Substitutions in a helical minibinder directed at an Aerococcaceae phosphoesterase

The site considered here, on a phosphoesterase from Aerococcaceae, poses a problem of mixed chemistry. It consists mostly of loops in which acidic, basic and polar side chains lie among hydrophobic ones, and a 79-residue minibinder must meet this surface with two helices.

Target sequence, possibly one domain of the protein: MKFLIMSDNHGRHSLVQELVKAFQGQVDYFFHCGDSEFAASDPIWQVFAGNVTGNMDFDAGYAQESVVETPVGRVLLVHGHRHQVNQSNDLLLQIGLEDQVQFIFHGHTHRLYSEYRQGILMVNPGSLNHSRGPVNQTTFAIVTVEPDRYQVEFRDEKGKVLDGLTQVYAR

Starting binder sequence: QSLREFIREPLRDFLLEYRGLRRMIADYRAQERNPGGLSRAEQRQVARKRRMAEEDLRDNLADLERFLEYARRELRRLQ

Here is the predicted structure of the unmutated complex.
Amino acid sequence: MKFLIMSDNHGRHSLVQELVKAFQGQVDYFFHCGDSEFAASDPIWQVFAGNVTGNMDFDAGYAQESVVETPVGRVLLVHGHRHQVNQSNDLLLQIGLEDQVQFIFHGHTHRLYSEYRQGILMVNPGSLNHSRGPVNQTTFAIVTVEPDRYQVEFRDEKGKVLDGLTQVYAR
Amino acid sequence: QSLREFIREPLRDFLLEYRGLRRMIADYRAQERNPGGLSRAEQRQVARKRRMAEEDLRDNLADLERFLEYARRELRRLQ
């Protein structure tokens, strides 16, 4: 099972379309963590299993958070701008524990990371517009869910794997 | 009706983040002035976190400016 996670493209519509086209049929689910700056009615969303509003999305049609059921677990999807993610990921982790999710995907900080804490895989894919680190590239993430592990890889906007950023977690 | 939702809620979000970032920066600066028992490595980490929060604050203010311009255009269009 593969998830493709993107966030914070801030109006770069053709890039998001290119990535969807390139990876459709190669991943099982697309997720967007907000600050797309698209209309909530944009046809591009038909391909996504979940999307949410970010702080720069001014369309009332977006959900503030989304819980998506998948065959390999429940996903909590939020942007993070109301969850103090600039300070820590602890509030999101608490919410995910309460909601009994296996995955938390979020954006907002433009700082990619992944971590596995208390049975929950947390991923920020970075930004498809402007990175604030740890690398100087625009990025998205691919999560591969296997029976005994999670693999999280980060790719640049051309789809090239950023070697050395890949993380593997025993589940 | 929807005008209140359209402007007030995003403005509140920007304000709350602004206040939180200002508080973080002030706290980190106070730690930098009075490190106490912090190691040199810990002092460097505090400075790094302060700079990250300052970058986040600049971006929050830039985003607020973009929101205000968007809101002004929407109010003109509705009038």
């Amino acid at each position: 099972m593969k998830f493709l996670i993107m966030s914070d493209n801030h109006g770069r519509h053709s890039l998001v379309q290119e990535l969807v086209k390139a990876f459709q049929g190669q991943v099982d689910y697309f997720f967007h963590c907000g600050d797309s700056e698209f209309a909530a009615s944009d046809p591009i969303w038909q391909v996504f299993a979940g999307n949410v509003t970010g702080n720069m999305d001014f369309d009332a049609g977006y959900a503030q958070e989304s819980v998506v059921e998948t065959p390999v677990g429940r996903v909590l999807l939020v942007h993070g701008h109301r969850h103090q993610v600039n300070q820590s990921n602890d509030l999101l982790l608490q919410i995910g524990l309460e909601d009994q999710v296996q995955f938390i995907f979020h954006g907002h900080t433009h700082r990619l990371y992944s971590e596995y804490r208390q049975g929950i895989l947390m991923v920020n894919p970075g930004s498809l517009n402007h990175s604030r680190g740890p690398v100087n590239q625009t990025t998205f993430a691919i999560v591969t869910v296997e029976p005994d592990r999670y693999q999280v890889e980060f790719r640049d906007e051309k789809g090239k794997v950023l070697d050395g950023l890949t993380q593997v977690y025993a589940r | 009706q929807s005008l209140r939702e359209f402007i007030r809620e995003p403005l509140r979000d920007f304000l709350l983040e602004y206040r939180g970032l200002r508080r973080m920066i002030a706290d980190y600066r106070a730690q930098e002035r009075n490190p106490g028992g912090l190691s040199r490595a810990e002092q460097r980490q505090v400075a790094r976190k302060r700079r990250m929060a300052e970058e986040d604050l600049r971006d929050n203010l830039a985003d607020l400016e973009r929101f205000l311009e968007y809101a002004r255009r929407e109010l003109r269009r509705l009038q």

Every structure and every effect described below comes from computational prediction, and none is measured. Each round applies substitutions to the parent sequence, meaning the best design up to that point. Residues belong to the binder unless identified as the target's.

Round 1. The variant is p.Met24Gln + p.Asp56Arg. Met24 in helix 1 rests against target Gln87, and Asp56 in helix 2 forms salt bridges with target Arg111 and Arg132. One would expect this variant to bind the target more weakly than the parent sequence does. Gln24 hydrogen-bonds to the backbone of target Asn86, and Arg56 also hydrogen-bonds to that residue. Nearby, Glu55 shifts its salt bridge from target Arg111 to target Arg132, against which Asp59 no longer packs. Losing an acid beside these arginines is a plausible cause, although the effects of the substitutions cannot be separated.

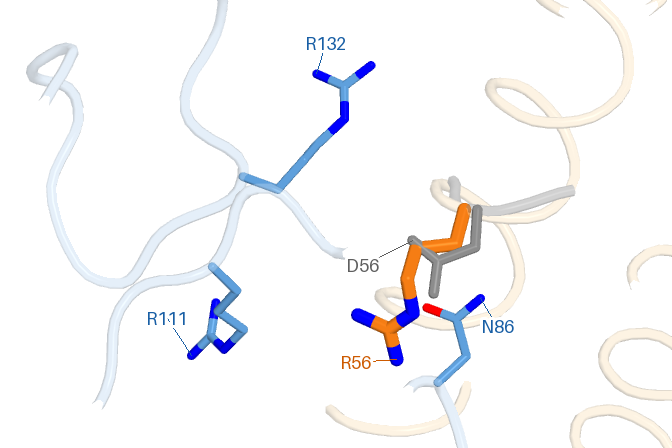
Binder p.Asp56Arg, with the old side chain in gray, the new one in orange, and target Asn86, Arg111 and Arg132 in blue. Only one of the repeated predictions is pictured each time, with dashes for its possible hydrogen bonds; the text goes by what most predictions agree on, which may be fewer bonds.

Round 2. The substitution p.Asp13Tyr replaces a helix 1 acid that lies against target His81 and Arg82 and forms a salt bridge with the latter. Binding is predicted to be about unchanged, and the parent sequence is retained. Tyr13 keeps only the packing against target Arg82, while Glu9 takes up a salt bridge to that arginine and Phe6 settles against target Asp59 and Ala60. These new contacts may offset the loss of the aspartate.

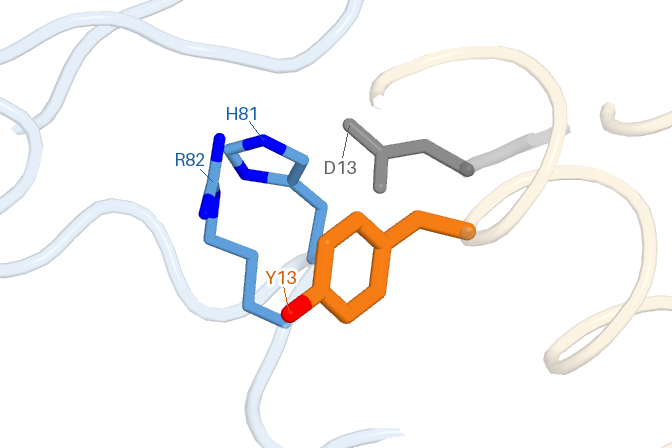
Binder p.Asp13Tyr with target His81 and Arg82.

Round 3. In helix 2, p.Glu55Met replaces a glutamate that ion-pairs with target Arg111 and leans on target Arg132. The variant is modelled as about as good a binder as the parent sequence and is not adopted. Met55 preserves the contact with target Arg132 but cannot form a salt bridge, which suggests that this charge is dispensable while the neighboring acids remain.

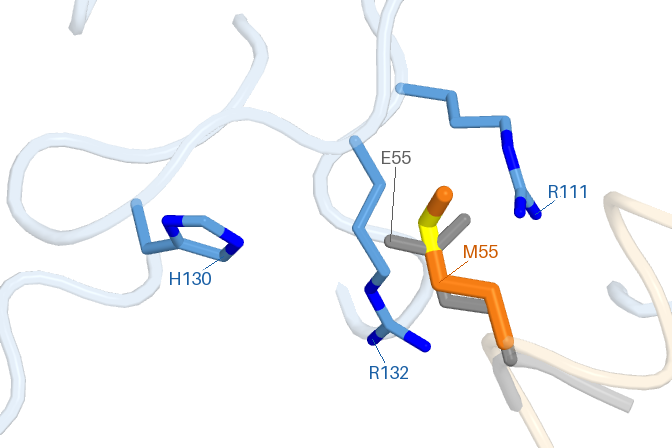
Binder p.Glu55Met with target Arg111, His130 and Arg132.

Round 4. The substitution p.Glu17Ser alters a helix 1 residue that hydrogen-bonds to target His108. If it is engineered into the binder, the target is predicted to find a far looser partner. The variant cannot be placed reliably on the target, so its contacts are unknown. Serine is short and uncharged, and the interaction with the histidine may depend on the reach or the carboxylate of glutamate.

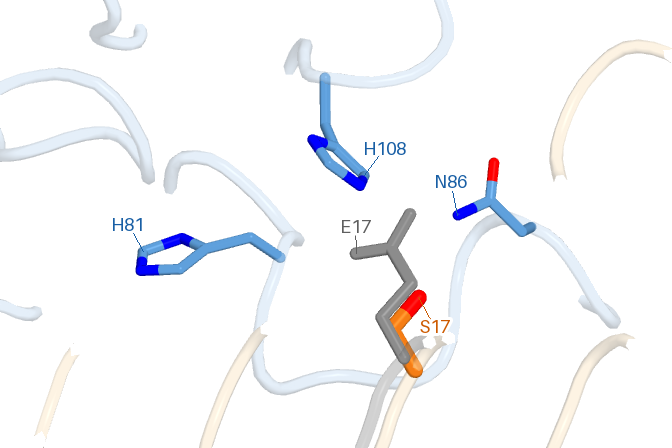
Binder p.Glu17Ser with target His81, Asn86 and His108.

Round 5. The pair p.Leu21Ala + p.Asp56Ser changes a helix 1 leucine lying against target Asn86 and the aspartate that bridges target Arg111 and Arg132. Together the substitutions are expected to lower affinity greatly. Ala21 only grazes target Gln87, Ser56 scarcely reaches target Asn86 and Arg111, and Glu55 stops packing against target Arg132. The smaller side chains probably give up both packing and charge pairing, in proportions this round cannot resolve.

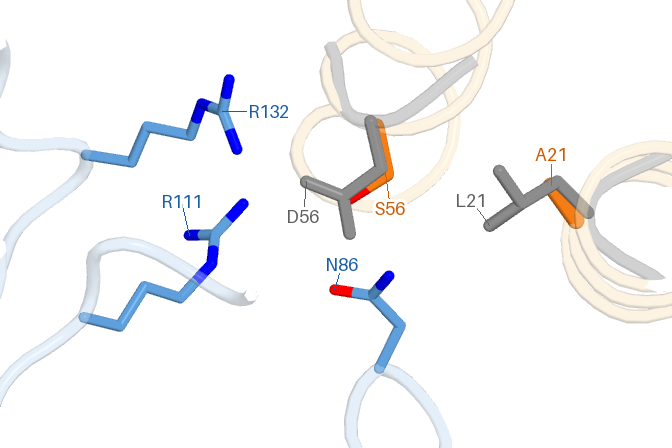
Binder p.Leu21Ala + p.Asp56Ser with target Asn86, Arg111 and Arg132.

Round 6. The variant is p.Glu17His + p.Asp63Leu. Glu17 hydrogen-bonds to target His108, while Asp63 in helix 2 hydrogen-bonds to target Asn55 and contacts target Met56. For this variant, predicted affinity falls far below that of the parent sequence. No dependable binding geometry emerges. The result is consistent with the sensitivity of position 17 in round 4, but the loss of the polar group at position 63 may also contribute.

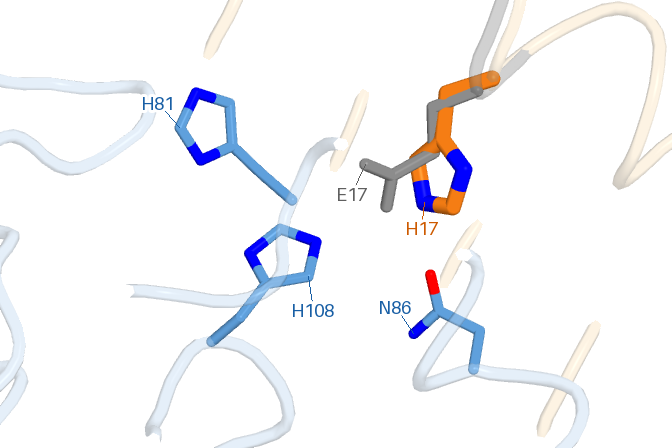
Binder p.Glu17His, with the variant superimposed on the earlier design's pose, beside target His81, Asn86 and His108.

Round 7. The single substitution p.Asp56Leu puts a nonpolar side chain of similar shape in place of the salt-bridge partner of target Arg111 and Arg132. One would expect the variant to bind much more weakly than the parent sequence. Leu56 rests against target Arg132 without any charge pairing, and Glu55 loses both its bridge to target Arg111 and its packing against target Arg132. The contrast with round 3 suggests that Asp56 matters more than Glu55 and helps hold this charged cluster together. The milder loss in round 1 may reflect that variant's new hydrogen bonds to target Asn86.

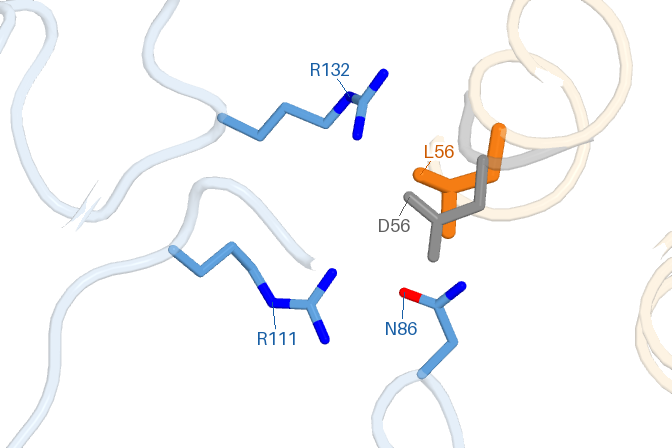
Binder p.Asp56Leu with target Asn86, Arg111 and Arg132.

Round 8. Both substitutions in p.Glu9Arg + p.Phe14Val lie in helix 1, where Glu9 brushes target Arg82 and Phe14 lies against target Met56. The prediction is weakened binding relative to the parent sequence. Arg9 brings a positive charge close to target Arg82, and Val14 makes no persistent contact with the target. Charge repulsion, lost hydrophobic packing or both could be responsible.

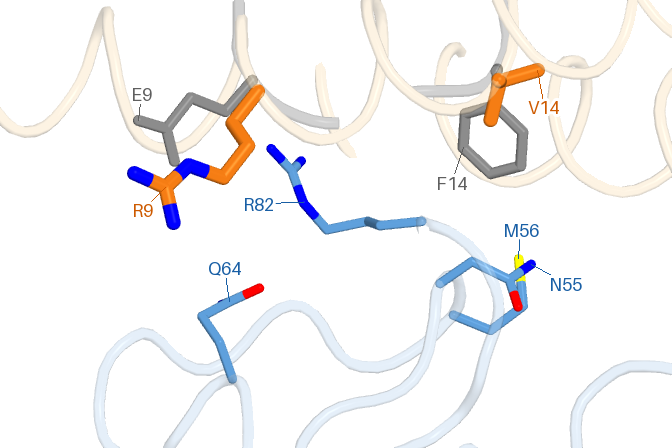
Binder p.Glu9Arg + p.Phe14Val with target Asn55, Met56, Gln64 and Arg82.

Round 9. The substitution p.Met24Asn replaces the methionine that rests against target Gln87. The variant is computed to be a far worse binder than the parent sequence. Asn24 makes only glancing contact with that glutamine. A long, flexible, nonpolar side chain probably covers this helical part of the target in a way that a short amide cannot, although the penalty is large for so small a change in contacts.

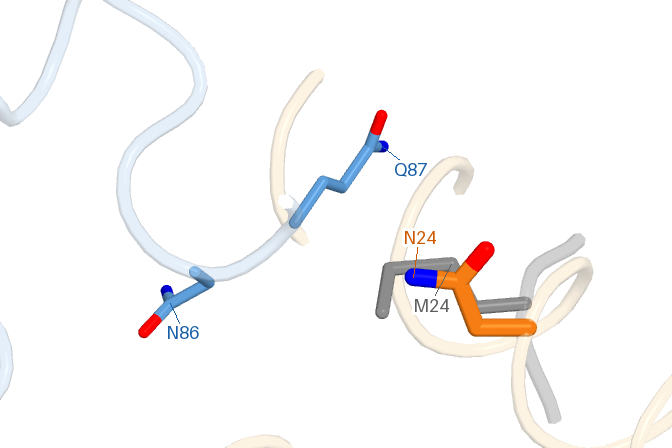
Binder p.Met24Asn with target Asn86 and Gln87.

Round 10. In helix 1, p.Pro10His replaces a proline that sits against target Phe58. With this substitution built in, the binder is predicted to be a tighter partner, and the variant becomes the parent sequence. His10 lightly touches target Gly54, Asn55, Asp57 and Phe58. Phe6 gains packing against target Asp59 and Ala60, while Glu55 loses its packing against target Arg132. The contacts do not clearly explain the gain, since the same Phe6 contacts appear in round 2 without net benefit. Proline lacks a backbone amide hydrogen, so its removal may allow a more regular helix.

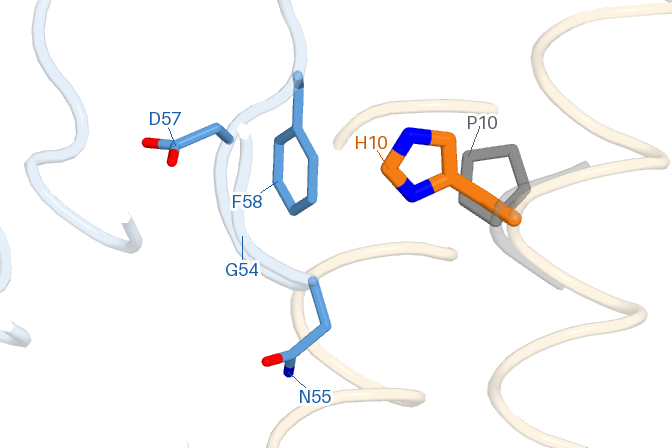
Binder p.Pro10His with target Gly54, Asn55, Asp57 and Phe58.

Round 11. The substitution p.Glu65Ala affects a helix 2 residue with no sustained target contact. It is expected to leave affinity essentially intact and is not carried forward. Ala65 likewise stays clear of the target, which probably explains the tolerance. Elsewhere, Met24 gains contact with target Asn86, and Glu17 loses a hydrogen bond that it makes to that asparagine in the parent sequence.

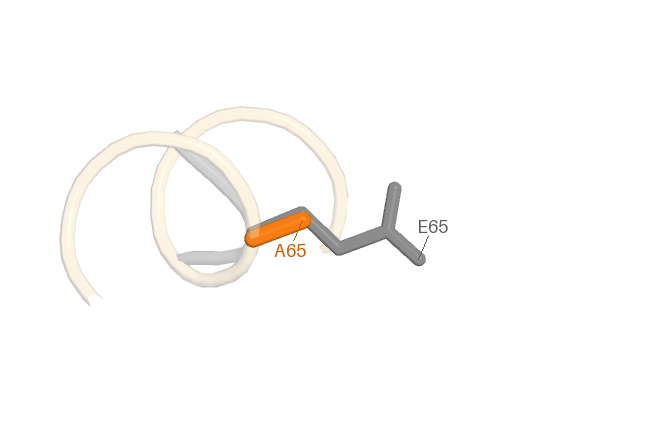
Binder p.Glu65Ala, with no target residue near enough to be drawn.

Round 12. The variant is p.Leu21His + p.Arg66Trp. Leu21 now only grazes target Asn86, while Arg66 in helix 2 forms a salt bridge with target Glu37 and lies along target Met56. Computed affinity falls steeply relative to the parent sequence. The placement of the variant is too uncertain for contacts to be assigned. Tryptophan cannot reproduce the salt bridge, and histidine may fit poorly where leucine sits, but neither substitution is tested alone.

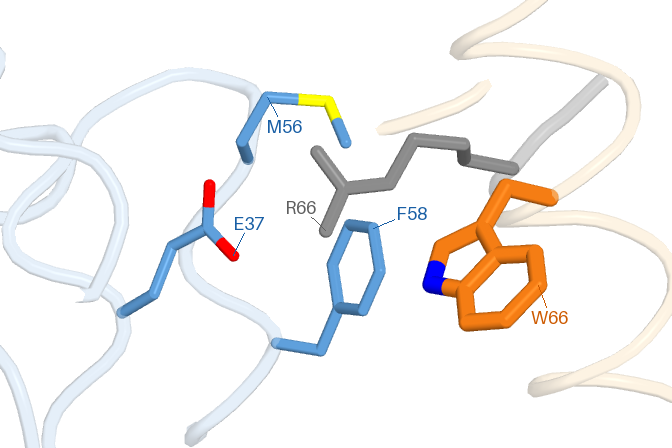
Binder p.Arg66Trp with target Glu37, Met56 and Phe58.

Round 13. The pair p.Leu21Lys + p.Phe67Ile changes the leucine bordering target Asn86 and a helix 2 phenylalanine that meets target Phe58. One would expect weaker binding than with the parent sequence. Lys21 still brushes target Asn86 and Ile67 still meets target Phe58, but Phe14 loses its packing against target Met56. The ring at position 67 may support the surrounding hydrophobic cluster, though the new charge at position 21 could also carry a cost.

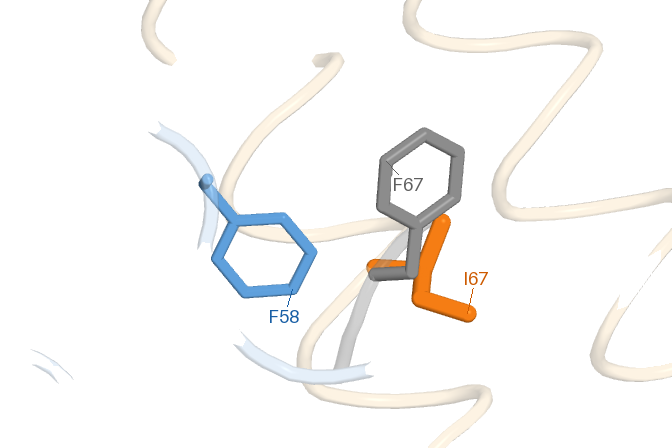
Binder p.Phe67Ile with target Phe58.

Round 14. In p.Met24Val + p.Phe67Leu, the replaced residues lie against target Gln87 and target Phe58, respectively. Binding is predicted to weaken relative to the parent sequence. Val24 and Leu67 keep the same partners, and Asp63 regains a hydrogen bond to target Asn55, so the contacts alone do not account for the decline. The smaller side chains may fill their sites less completely, and valine is also less favorable in a helix than methionine.

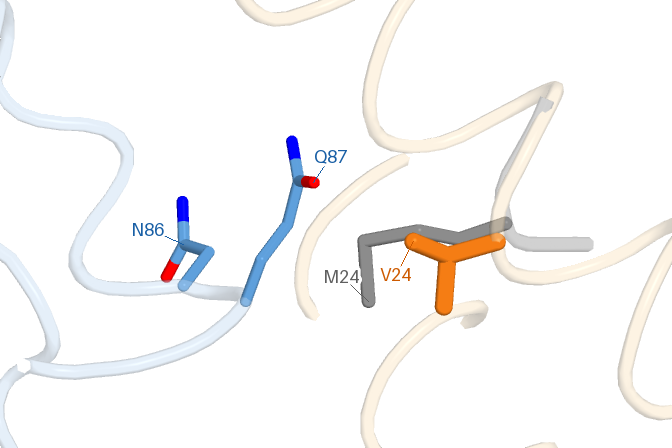
Binder p.Met24Val with target Asn86 and Gln87.

Round 15. The variant is p.Gly20Leu + p.Tyr70Trp. Gly20 in helix 1 has no lasting target contact, whereas Tyr70 in helix 2 lies against target Phe58 and hydrogen-bonds to its backbone. The variant is modelled as a better binder than the parent sequence and replaces it. Leu20 reaches target Gln84, and Trp70 keeps the packing against target Phe58 without the hydrogen bond. Met24 gains contact with target Asn86, Glu55 again leans on target Arg132, and the Met52 backbone hydrogen-bonds to target Arg111, while Glu17 loses its bond to target Asn86. Added packing, a steadier helix without glycine and a larger ring at position 70 may each help, so the gain is assigned to the pair.

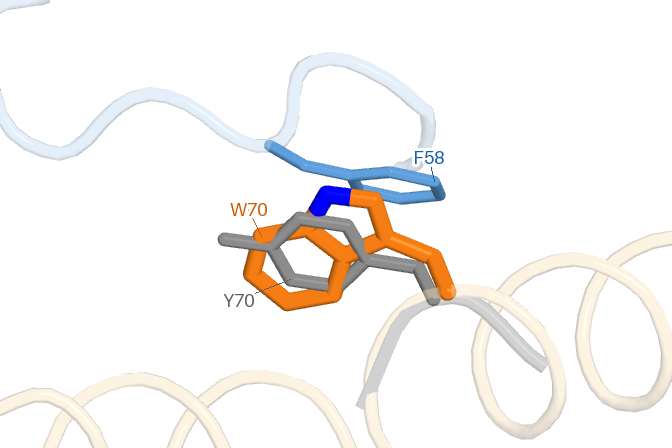
Binder p.Tyr70Trp with target Phe58.

Round 16. The substitution p.Leu16Asn alters a helix 1 residue that makes no regular contact with the target. If it is introduced, the target is expected to find an essentially unchanged partner, and the parent sequence is retained. Asn16 also remains off the interface, which probably explains why the change in polarity matters little.

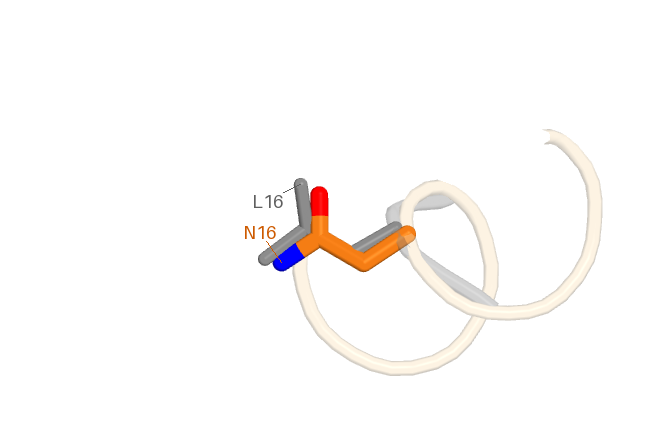
Binder p.Leu16Asn, with no target residue near enough to be drawn.

The best design overall is that of round 15, which carries p.Pro10His + p.Gly20Leu + p.Tyr70Trp. It is predicted to bind far better than the starting design, and its interface is modelled with confidence.

Final binder sequence: QSLREFIREHLRDFLLEYRLLRRMIADYRAQERNPGGLSRAEQRQVARKRRMAEEDLRDNLADLERFLEWARRELRRLQ

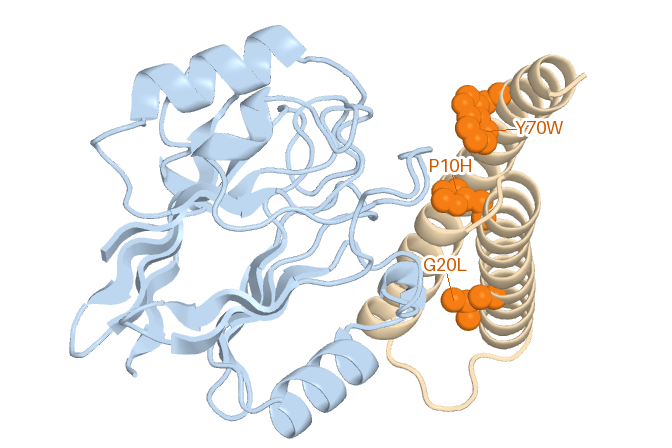
The whole final complex, with the target in pale blue, the binder in pale orange, and side chains that differ from the start as orange spheres.

For the polar part of this site, the predictions favor a glutamate at binder position 17, reaching target His108, and an aspartate at position 56, beside target Arg111 and Arg132. They also favor a long nonpolar side chain, here methionine, at position 24 against target Asn86 and Gln87. Single substitutions support all three preferences. Around target Met56 and Phe58, they favor histidine over proline at position 10 and, on the less direct evidence of paired substitutions, aromatic rings at positions 14, 67 and 70. Paired substitutions likewise point to leucines at positions 20 and 21, against target Gln84 and Asn86, and to Arg66 opposite target Glu37.

Binder positions 13, 16, 55 and 65 tolerate the replacements tried, so not every salt bridge appears necessary. The predictions argue against removing the acids at positions 17 and 56 or shortening Met24 and, more tentatively, against shrinking the aromatic side chains or placing positive charge beside the target's arginines.